Scientist: The target is a corrinoid adenosyltransferase from Flavobacteriales, possibly just one domain, and the binder is a nanobody. What is the site like?

Colleague: It combines helices, a short strand and loops. Every structure and binding verdict here comes from computation, not experiment.

Scientist: The target sequence is MRIYTRTGDDGTTSLFGGQRISKDDLRIEAYGTLDELNVCLGALGSHAVVAESSDLSFLRSVQSDVFSWGSHLATTDPKMIQHLPEVPGGRVAEMEAWMDEKNEALEPLTQFLLPGGHLAIADAHACRVVCRRAERRVISLANSTDVPEGLVAYLNRLSDVFFVWSRVLHKALDVPEIPWESTP

The starting nanobody, numbered sequentially rather than by an antibody scheme, is QVQLVESGGGSVQAGGSLRLSCAASGVIFSIIFMGWFRQAPGKQREFVAAINVPYGSTYYADSVKGRFTITRDNAKNTMYLQMDSLKPEDTAVYYCNALVRRGSYDNENYWGQGTQVTVSS

Folding the sequences together gives this model.
């Protein structure tokens, strides 16, 4: 069995039902950025400090969500798009509860922070910024077609999760946060 | 090589029922959608029903909503279409379709050979 088919060598890909579109279409850009986000989530989850924590199952549920959201972008049929399942009303609230719980153990933030200090922390920030780009691509697509209801709100909240997670990792790894300082 | 094999077609009188099956084999990538399309003689192929595999959500053409039910058995990688209250207008060749994600940007459609459904008055 071959992995490759060569049908996309002309720069096109398929949607459900056989329609082909350009690989650089806004729909594919949004879909591909969600896939890229999922790769970043995988990298974050590969660090022992995350993989051995009670938060791993939460991360995997997010990966499942992101994969499923991307799959819904693989159709242009308005009837299918209109009936896309809502993100369960609990997932965004679950994210908010997760952040509230973690913030109880973190010092109040009064400065901008530079990303880095450890590879796991950098990977959390990569998740954050790729998530923000995925949000922009979905918003761009939404200007010309219907997108899954709740997806923008989901991505907006998820980016905050990774900012908080970066601070959790600084604490768990005993790595100092790096304040941005204006220096002459 | 991905293969989709339909079964369960046949002849039935109006008001009767049939259950179609679509077995997928050779899948080494993620299935995004599975669905049913149909083509009556002299007409274009039309959407009937679909299931989004990751979410489990189902979709139906208006002409079959309330009469047809799509389900999937993940363990057997098999999709079913239960067709109740059949009408002569449902007479067509029914095709199984799967949209498979092969990479970040590459999706491929696979089609079955089709199974005939005939509904007599």
């Amino acid at each position: 069995m071959r992995i490759y088919t060569r049908t996309g060598d002309d720069g096109t890909t398929s949607l459900f039902g056989g329609q082909r579109i350009s690989k650089d279409d806004l729909r594919i850009e949004a879909y591909g950025t969600l896939d890229e986000l999922n790769v970043c989530l995988g990298a974050l989850g590969s660090h022992a400090v995350v993989a051995e924590s009670s938060d791993l199952s939460f991360l995997r549920s997010v990966q499942s969500d992101v994969f499923s959201w991307g799959s819904h972008l693989a159709t242009t049929d308005p009837k299918m798009i209109q009936h896309l399942p809502e993100v369960p009303g609990g997932r965004v609230a679950e994210m908010e509860a997760w952040m509230d719980e973690k913030n109880e153990a973190l010092e109040p933030l009064t400065q901008f922070l530079l990303p880095g200090g450890h590879l796991a922390i950098a990977d959390a920030h990569a998740c954050r910024v790729v998530c923000r780009r995925a949000e922009r691509r979905v918003i761009s697509l939404a200007n010309s077609t219907d997108v899954p209801e709740g997806l923008v709100a989901y991505l907006n909240r998820l980016s905050d999760v990774f900012f908080v997670w970066s601070r959790v990792l600084h604490k768990a790894l005993d790595v100092p946060e790096i304040p941005w300082e204006s220096t002459p | 090589q991905v293969q989709l094999v339909e079964s369960g077609g046949g002849s039935v009188q109006a008001g009767g029922s049939l259950r179609l099956s679509c077995a997928a084999s050779g899948v080494i990538f993620s299935i995004i959608f599975m669905g049913w399309f149909r083509q009556a003689p002299g007409k274009q192929r039309e959407f009937v029903a679909a299931i989004n595999v990751p979410y489990g959500s189902t979709y139906y053409a208006d002409s079959v909503k309330g009469r047809f039910t799509i389900t999937r058995d993940n363990a057997k990688n098999t999709m079913y279409l239960q067709m109740d209250s059949l009408k002569p207008e449902d007479t067509a060749v029914y095709y199984c379709n799967a949209l498979v994600r092969r990479g970040s940007y590459d999706n491929e459609n696979y089609w079955g050979q089709g199974t005939q459904v005939t509904v007599s008055s």

The first mutation is P54→K in the binder's CDR2. The start has no reliable pose, so its contacts are unknown. True or false: the mutant binds less tightly?

Colleague: True, as predicted. It has no reliable pose either, so contacts offer no explanation.

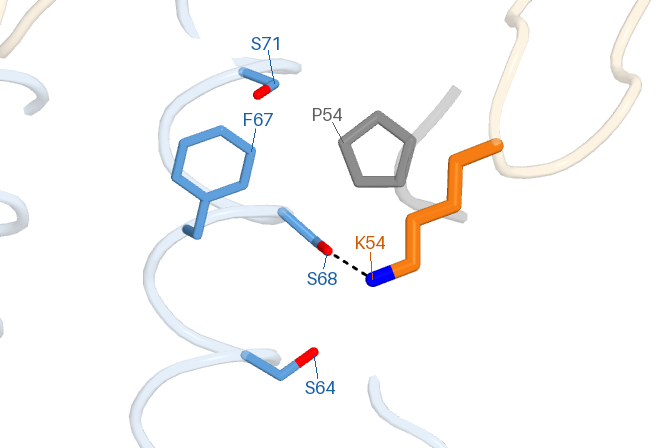
P54→K near target F67, S68 and S71, with the old side chain gray, the new orange and target residues blue. Only one of the repeated predictions is pictured each time, with dashes for its possible hydrogen bonds; the text goes by what most predictions agree on, which may be fewer bonds.

Scientist: Your verdict on N52→R in CDR2 with L99→R in CDR3?

Colleague: Looser, by prediction, and still without a convincing placement.

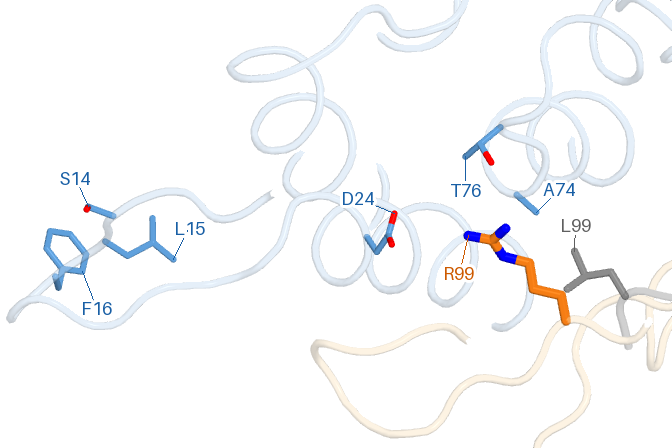
L99→R near target S14, L15 and F16.

Scientist: Evaluate Y59→F in CDR2 with E108→W in CDR3.

Colleague: A worse predicted binder, again with no trustworthy contacts. The start remains the incumbent, our best so far.

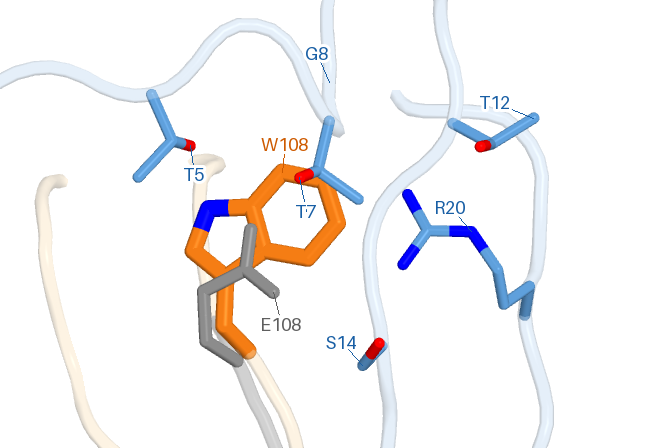
E108→W near target T5, T7 and S14.

Scientist: Could Y55→W with S57→T, both in CDR2, cost some grip?

Colleague: No, the predicted grip tightens greatly, making this the incumbent. A credible pose appears, with W55 against target S68, W69, H72 and P88, and T57 grazing H72. The broad indole plausibly suits those ring-shaped neighbors, though neither mutation is tried alone.

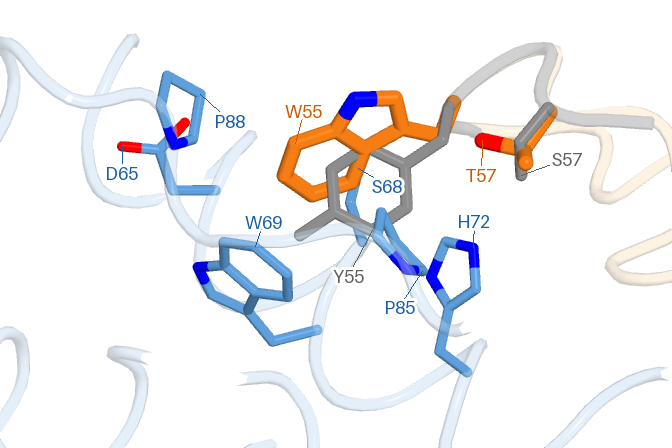
Y55→W and S57→T near target S68, W69, H72 and P88.

Scientist: Next, F33→L in CDR1 with D106→N in CDR3. F33 packs against target F16, A74, T75 and M80, while D106 forms a salt bridge with K23. True or false: binding weakens?

Colleague: True, sharply in the prediction. L33 keeps only F16 and T75, and neutral N106 reduces the salt bridge to a hydrogen bond. Either loss could matter.

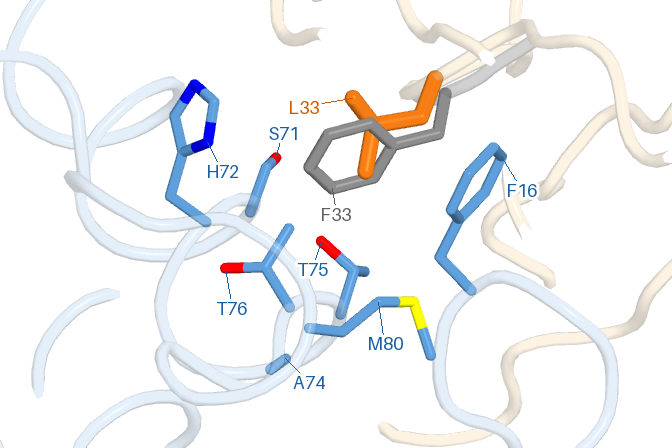
F33→L near target F16, A74, T75 and M80.

Scientist: Your verdict on I32→V with N107→I? CDR1's I32 rests on target F67 and S71. CDR3's N107 hydrogen-bonds to target Y31 and the T13–S14 stretch.

Colleague: Far looser, as modelled, with no dependable pose. Valine offers less packing surface and isoleucine's side chain cannot hydrogen-bond, so both are suspects.

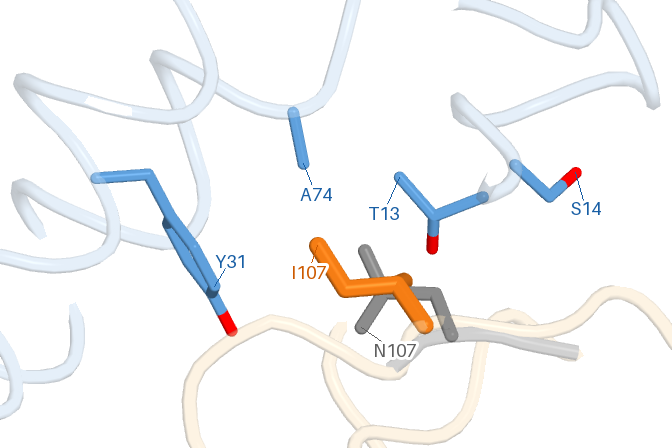
N107→I near target T13, S14 and Y31.

Scientist: Evaluate F29→L with P54→R. CDR1's F29 touches target I3, and P54 lies against F67, S68 and S71.

Colleague: A much worse predicted binder, whose placement becomes uncertain. Arginine may be too bulky beside that helix, but the leucine could also contribute.

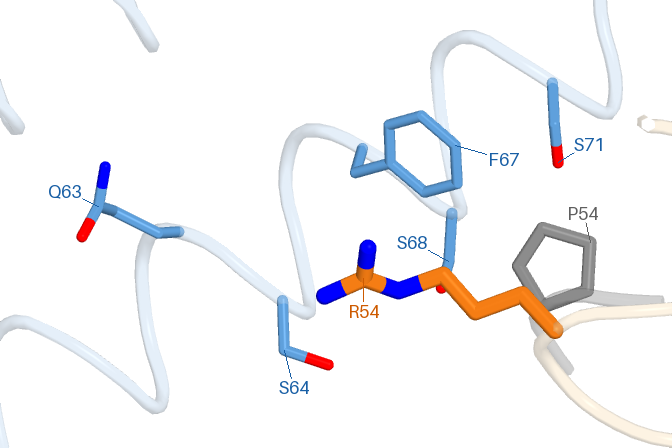
P54→R laid onto the earlier design's pose, near target F67, S68 and S71.

Scientist: Could P54→G, at that same helix contact, cost some grip?

Colleague: No, the modelled grip tightens, and this becomes the incumbent. G54 only brushes target S68 and S71, but binder N52 gains a hydrogen bond to the S71 backbone, and V53 meets F67. Removing the rigid ring probably lets the loop settle, a preference for smallness that also fits the lysine and arginine results.

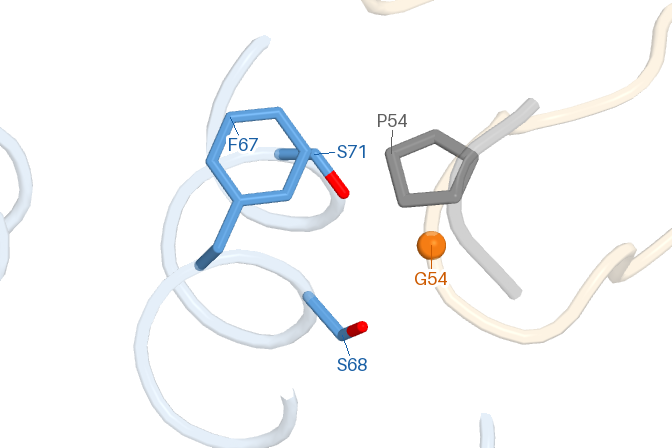
P54→G near target F67, S68 and S71.

Scientist: Now F33→L alone, where the ring still contacts target F16, A74, T75 and M80. True or false: it binds less tightly than the incumbent?

Colleague: True, by a wide predicted margin. L33 touches only target F16 and S71, and binder N52 loses its hold on S71. Leucine seems unable to span the patch the ring covers.

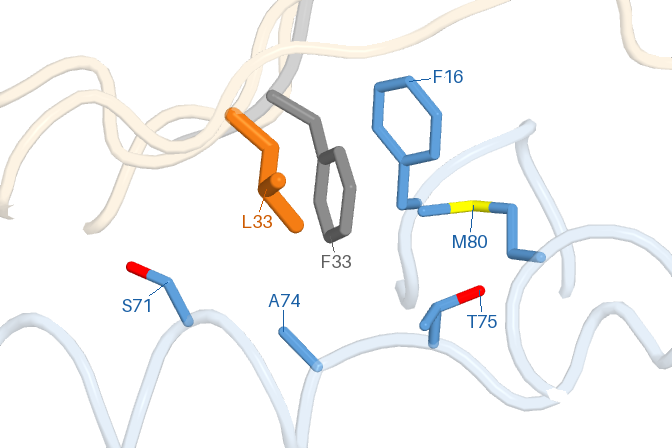
F33→L near target F16, S71, A74, T75 and M80.

Scientist: Your verdict on R101→Y with Y105→L in CDR3? Both touch target D35, the arginine through a salt bridge.

Colleague: Looser, in the model. Y101 hydrogen-bonds to target D35 and packs against Y31 and F67, while L105 meets T13 and K23. However, the charge pair goes, and binder F33 slips off target A74 and T75. The new contacts apparently fail to compensate.

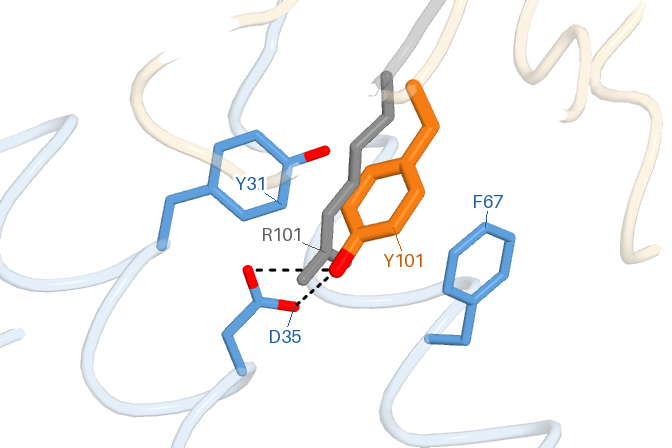
R101→Y near target Y31, D35 and F67.

Scientist: Evaluate W55→Y with N109→D. W55 spans target D65, S68, W69, H72, P85 and P88. CDR3's N109 hydrogen-bonds to the backbone at target L15 and G18.

Colleague: Predicted to be far worse, without a reliable pose. Tyrosine covers less surface, and aspartate cannot donate side-chain hydrogen bonds as asparagine does. Either might be responsible.

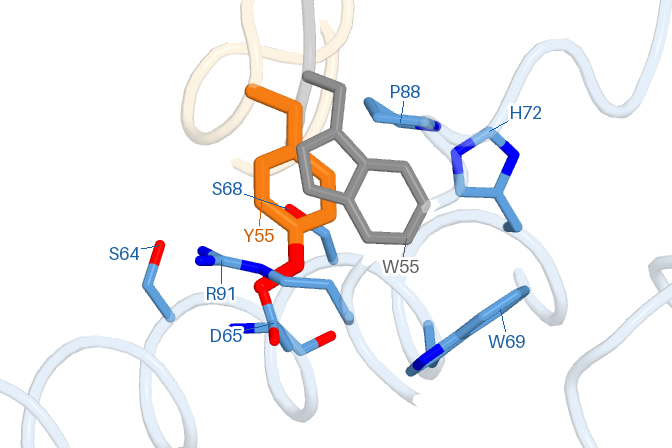
W55→Y near target D65, S68, W69, H72 and P88.

Scientist: Could W55→Y with G35→L cost some grip? Binder G35, in CDR1, just grazes target F16.

Colleague: Yes, the predicted grip loosens greatly, and the pose again becomes unclear. Leucine may crowd F16. Both reversions to tyrosine point toward tryptophan mattering, but each comes with another mutation.

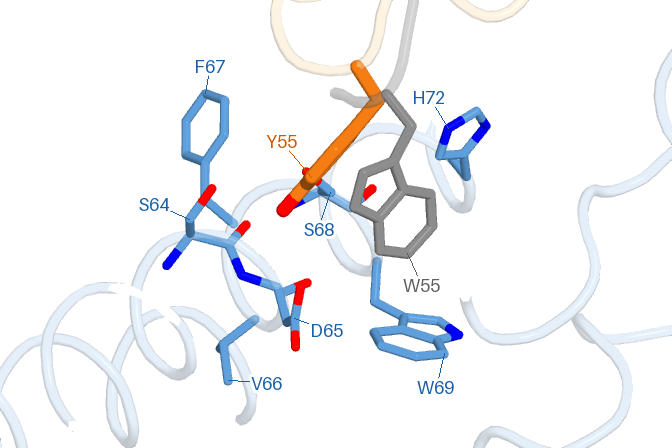
W55→Y laid onto the earlier design's pose, near target S68, W69 and H72.

Scientist: Next, F33→Y with M34→I in CDR1. F33 covers target F16, A74, T75 and M80, while M34 hardly reaches F16. True or false: binding weakens?

Colleague: False; it is predicted to tighten, giving a new incumbent. Y33 keeps those contacts, packs against target H72 and hydrogen-bonds to its backbone, while I34 stays marginal. Binder E46 gains a salt bridge to target K79, though binder R101 loses its own with D35. The added hydroxyl is a plausible cause, but the mutations are not separated.

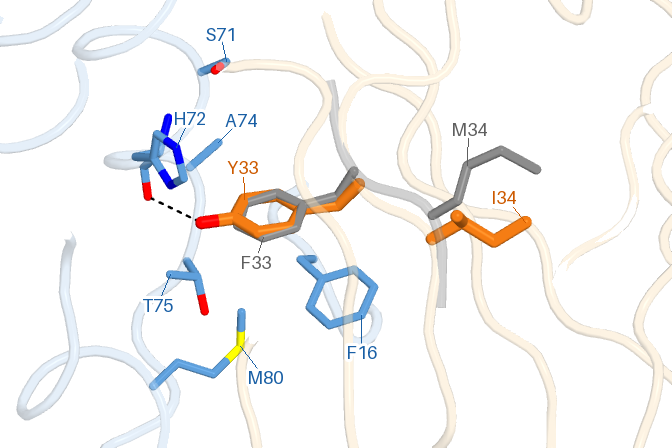
F33→Y and M34→I near target F16, H72, A74, T75 and M80.

Scientist: Your verdict on Y59→E with N109→Y? Y59 hydrogen-bonds to target H72 and packs against it, M80, H83 and L84. N109 bonds to the target's L15 backbone and touches G18.

Colleague: Much looser, by prediction, with no credible pose. Glutamate may suit that partly nonpolar patch poorly, and tyrosine may be too large beside G18.

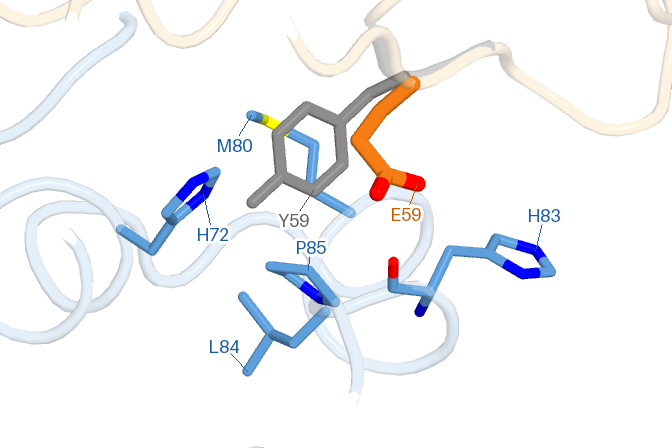
Y59→E laid onto the earlier design's pose, near target H72, M80, H83 and L84.

Scientist: Evaluate N97→Q in CDR3. N97 packs against target F16 and hydrogen-bonds to the G17 backbone.

Colleague: A far worse binder, as computed. Q97 still touches F16 but loses the hydrogen bond, and binder E46 parts from target K79. One extra methylene probably pushes the amide out of register.

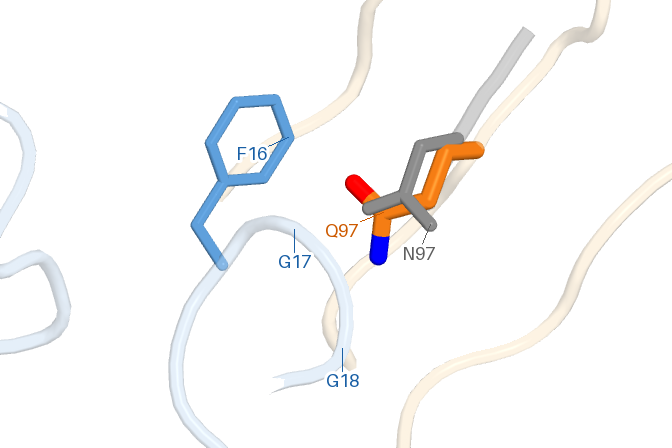
N97→Q near target F16, G17 and G18.

Scientist: Could Y59→F alone cost some grip? It removes the hydroxyl from the ring that meets target H72, M80, H83 and L84.

Colleague: Yes, the predicted grip loosens. F59 retains packing with target H72 and M80 only. Its hydrogen bond to H72 is gone, as is that of binder Y33. The hydroxyl likely helps organize this cluster.

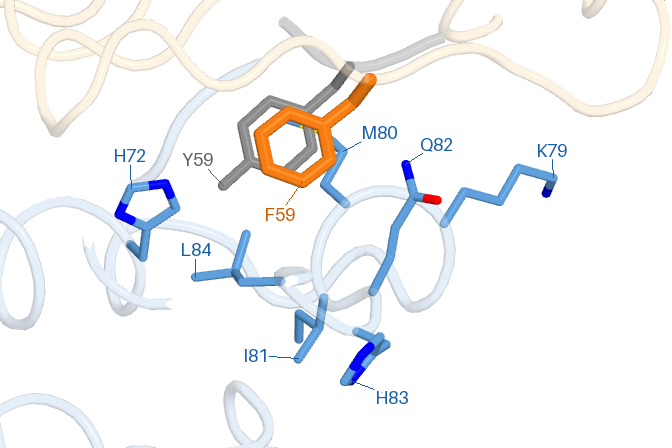
Y59→F near target H72, M80, H83 and L84.

Scientist: Now Y33→L, where tyrosine covers target F16, H72, A74, T75 and M80 and bonds to the H72 backbone. True or false: binding weakens?

Colleague: True, greatly in the prediction. L33 reaches only target F16 and A74, and binder N52 loses its hydrogen bonds to S71. Leucine trails both aromatics here, suggesting that the patch needs a broad ring.

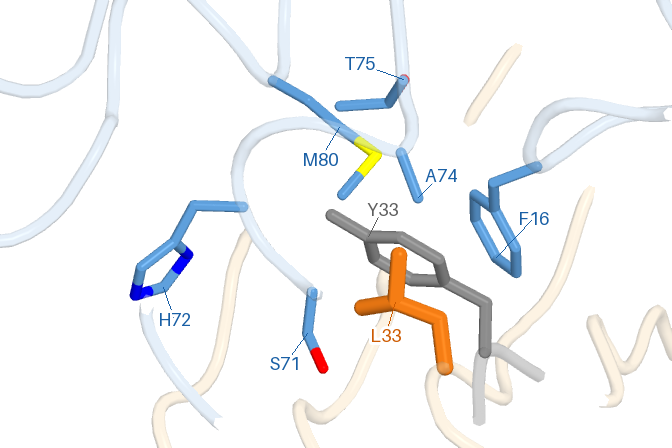
Y33→L near target F16, H72, A74, T75 and M80.

Scientist: Which design comes out best overall?

Colleague: The incumbent carrying F33→Y, M34→I, P54→G, Y55→W and S57→T. It has a confident modelled interface and is predicted to bind far better than the start.

Its sequence is QVQLVESGGGSVQAGGSLRLSCAASGVIFSIIYIGWFRQAPGKQREFVAAINVGWGTTYYADSVKGRFTITRDNAKNTMYLQMDSLKPEDTAVYYCNALVRRGSYDNENYWGQGTQVTVSS

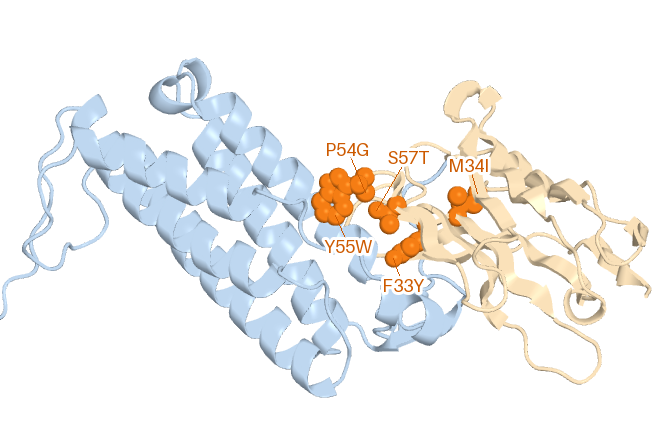
The whole final complex, with the target pale blue, the binder pale orange and side chains that differ from the start as orange spheres.

Scientist: So what does this target want from a binder?

Colleague: The predictions favor aromatics around target H72. On the binder, that means a ring at 33, probably best as tyrosine, reaching F16 and M80, a tyrosine with its hydroxyl at 59, and probably tryptophan at 55 against W69 and the nearby prolines. They also favor glycine at 54, which seems to let binder N52 hydrogen-bond along the helix.

In CDR3, they favor the short amide of N97 at the target's G17 backbone. Binder N107 and N109 also bond to target backbone, and D106 pairs with target K23. These look worth keeping, though each is changed only alongside another mutation.

The predictions argue against leucine at binder 33, long positive side chains at 54, losing the hydroxyl at 59 and lengthening 97. Even a conservative swap can be costly when a hydrogen bond depends on exact reach.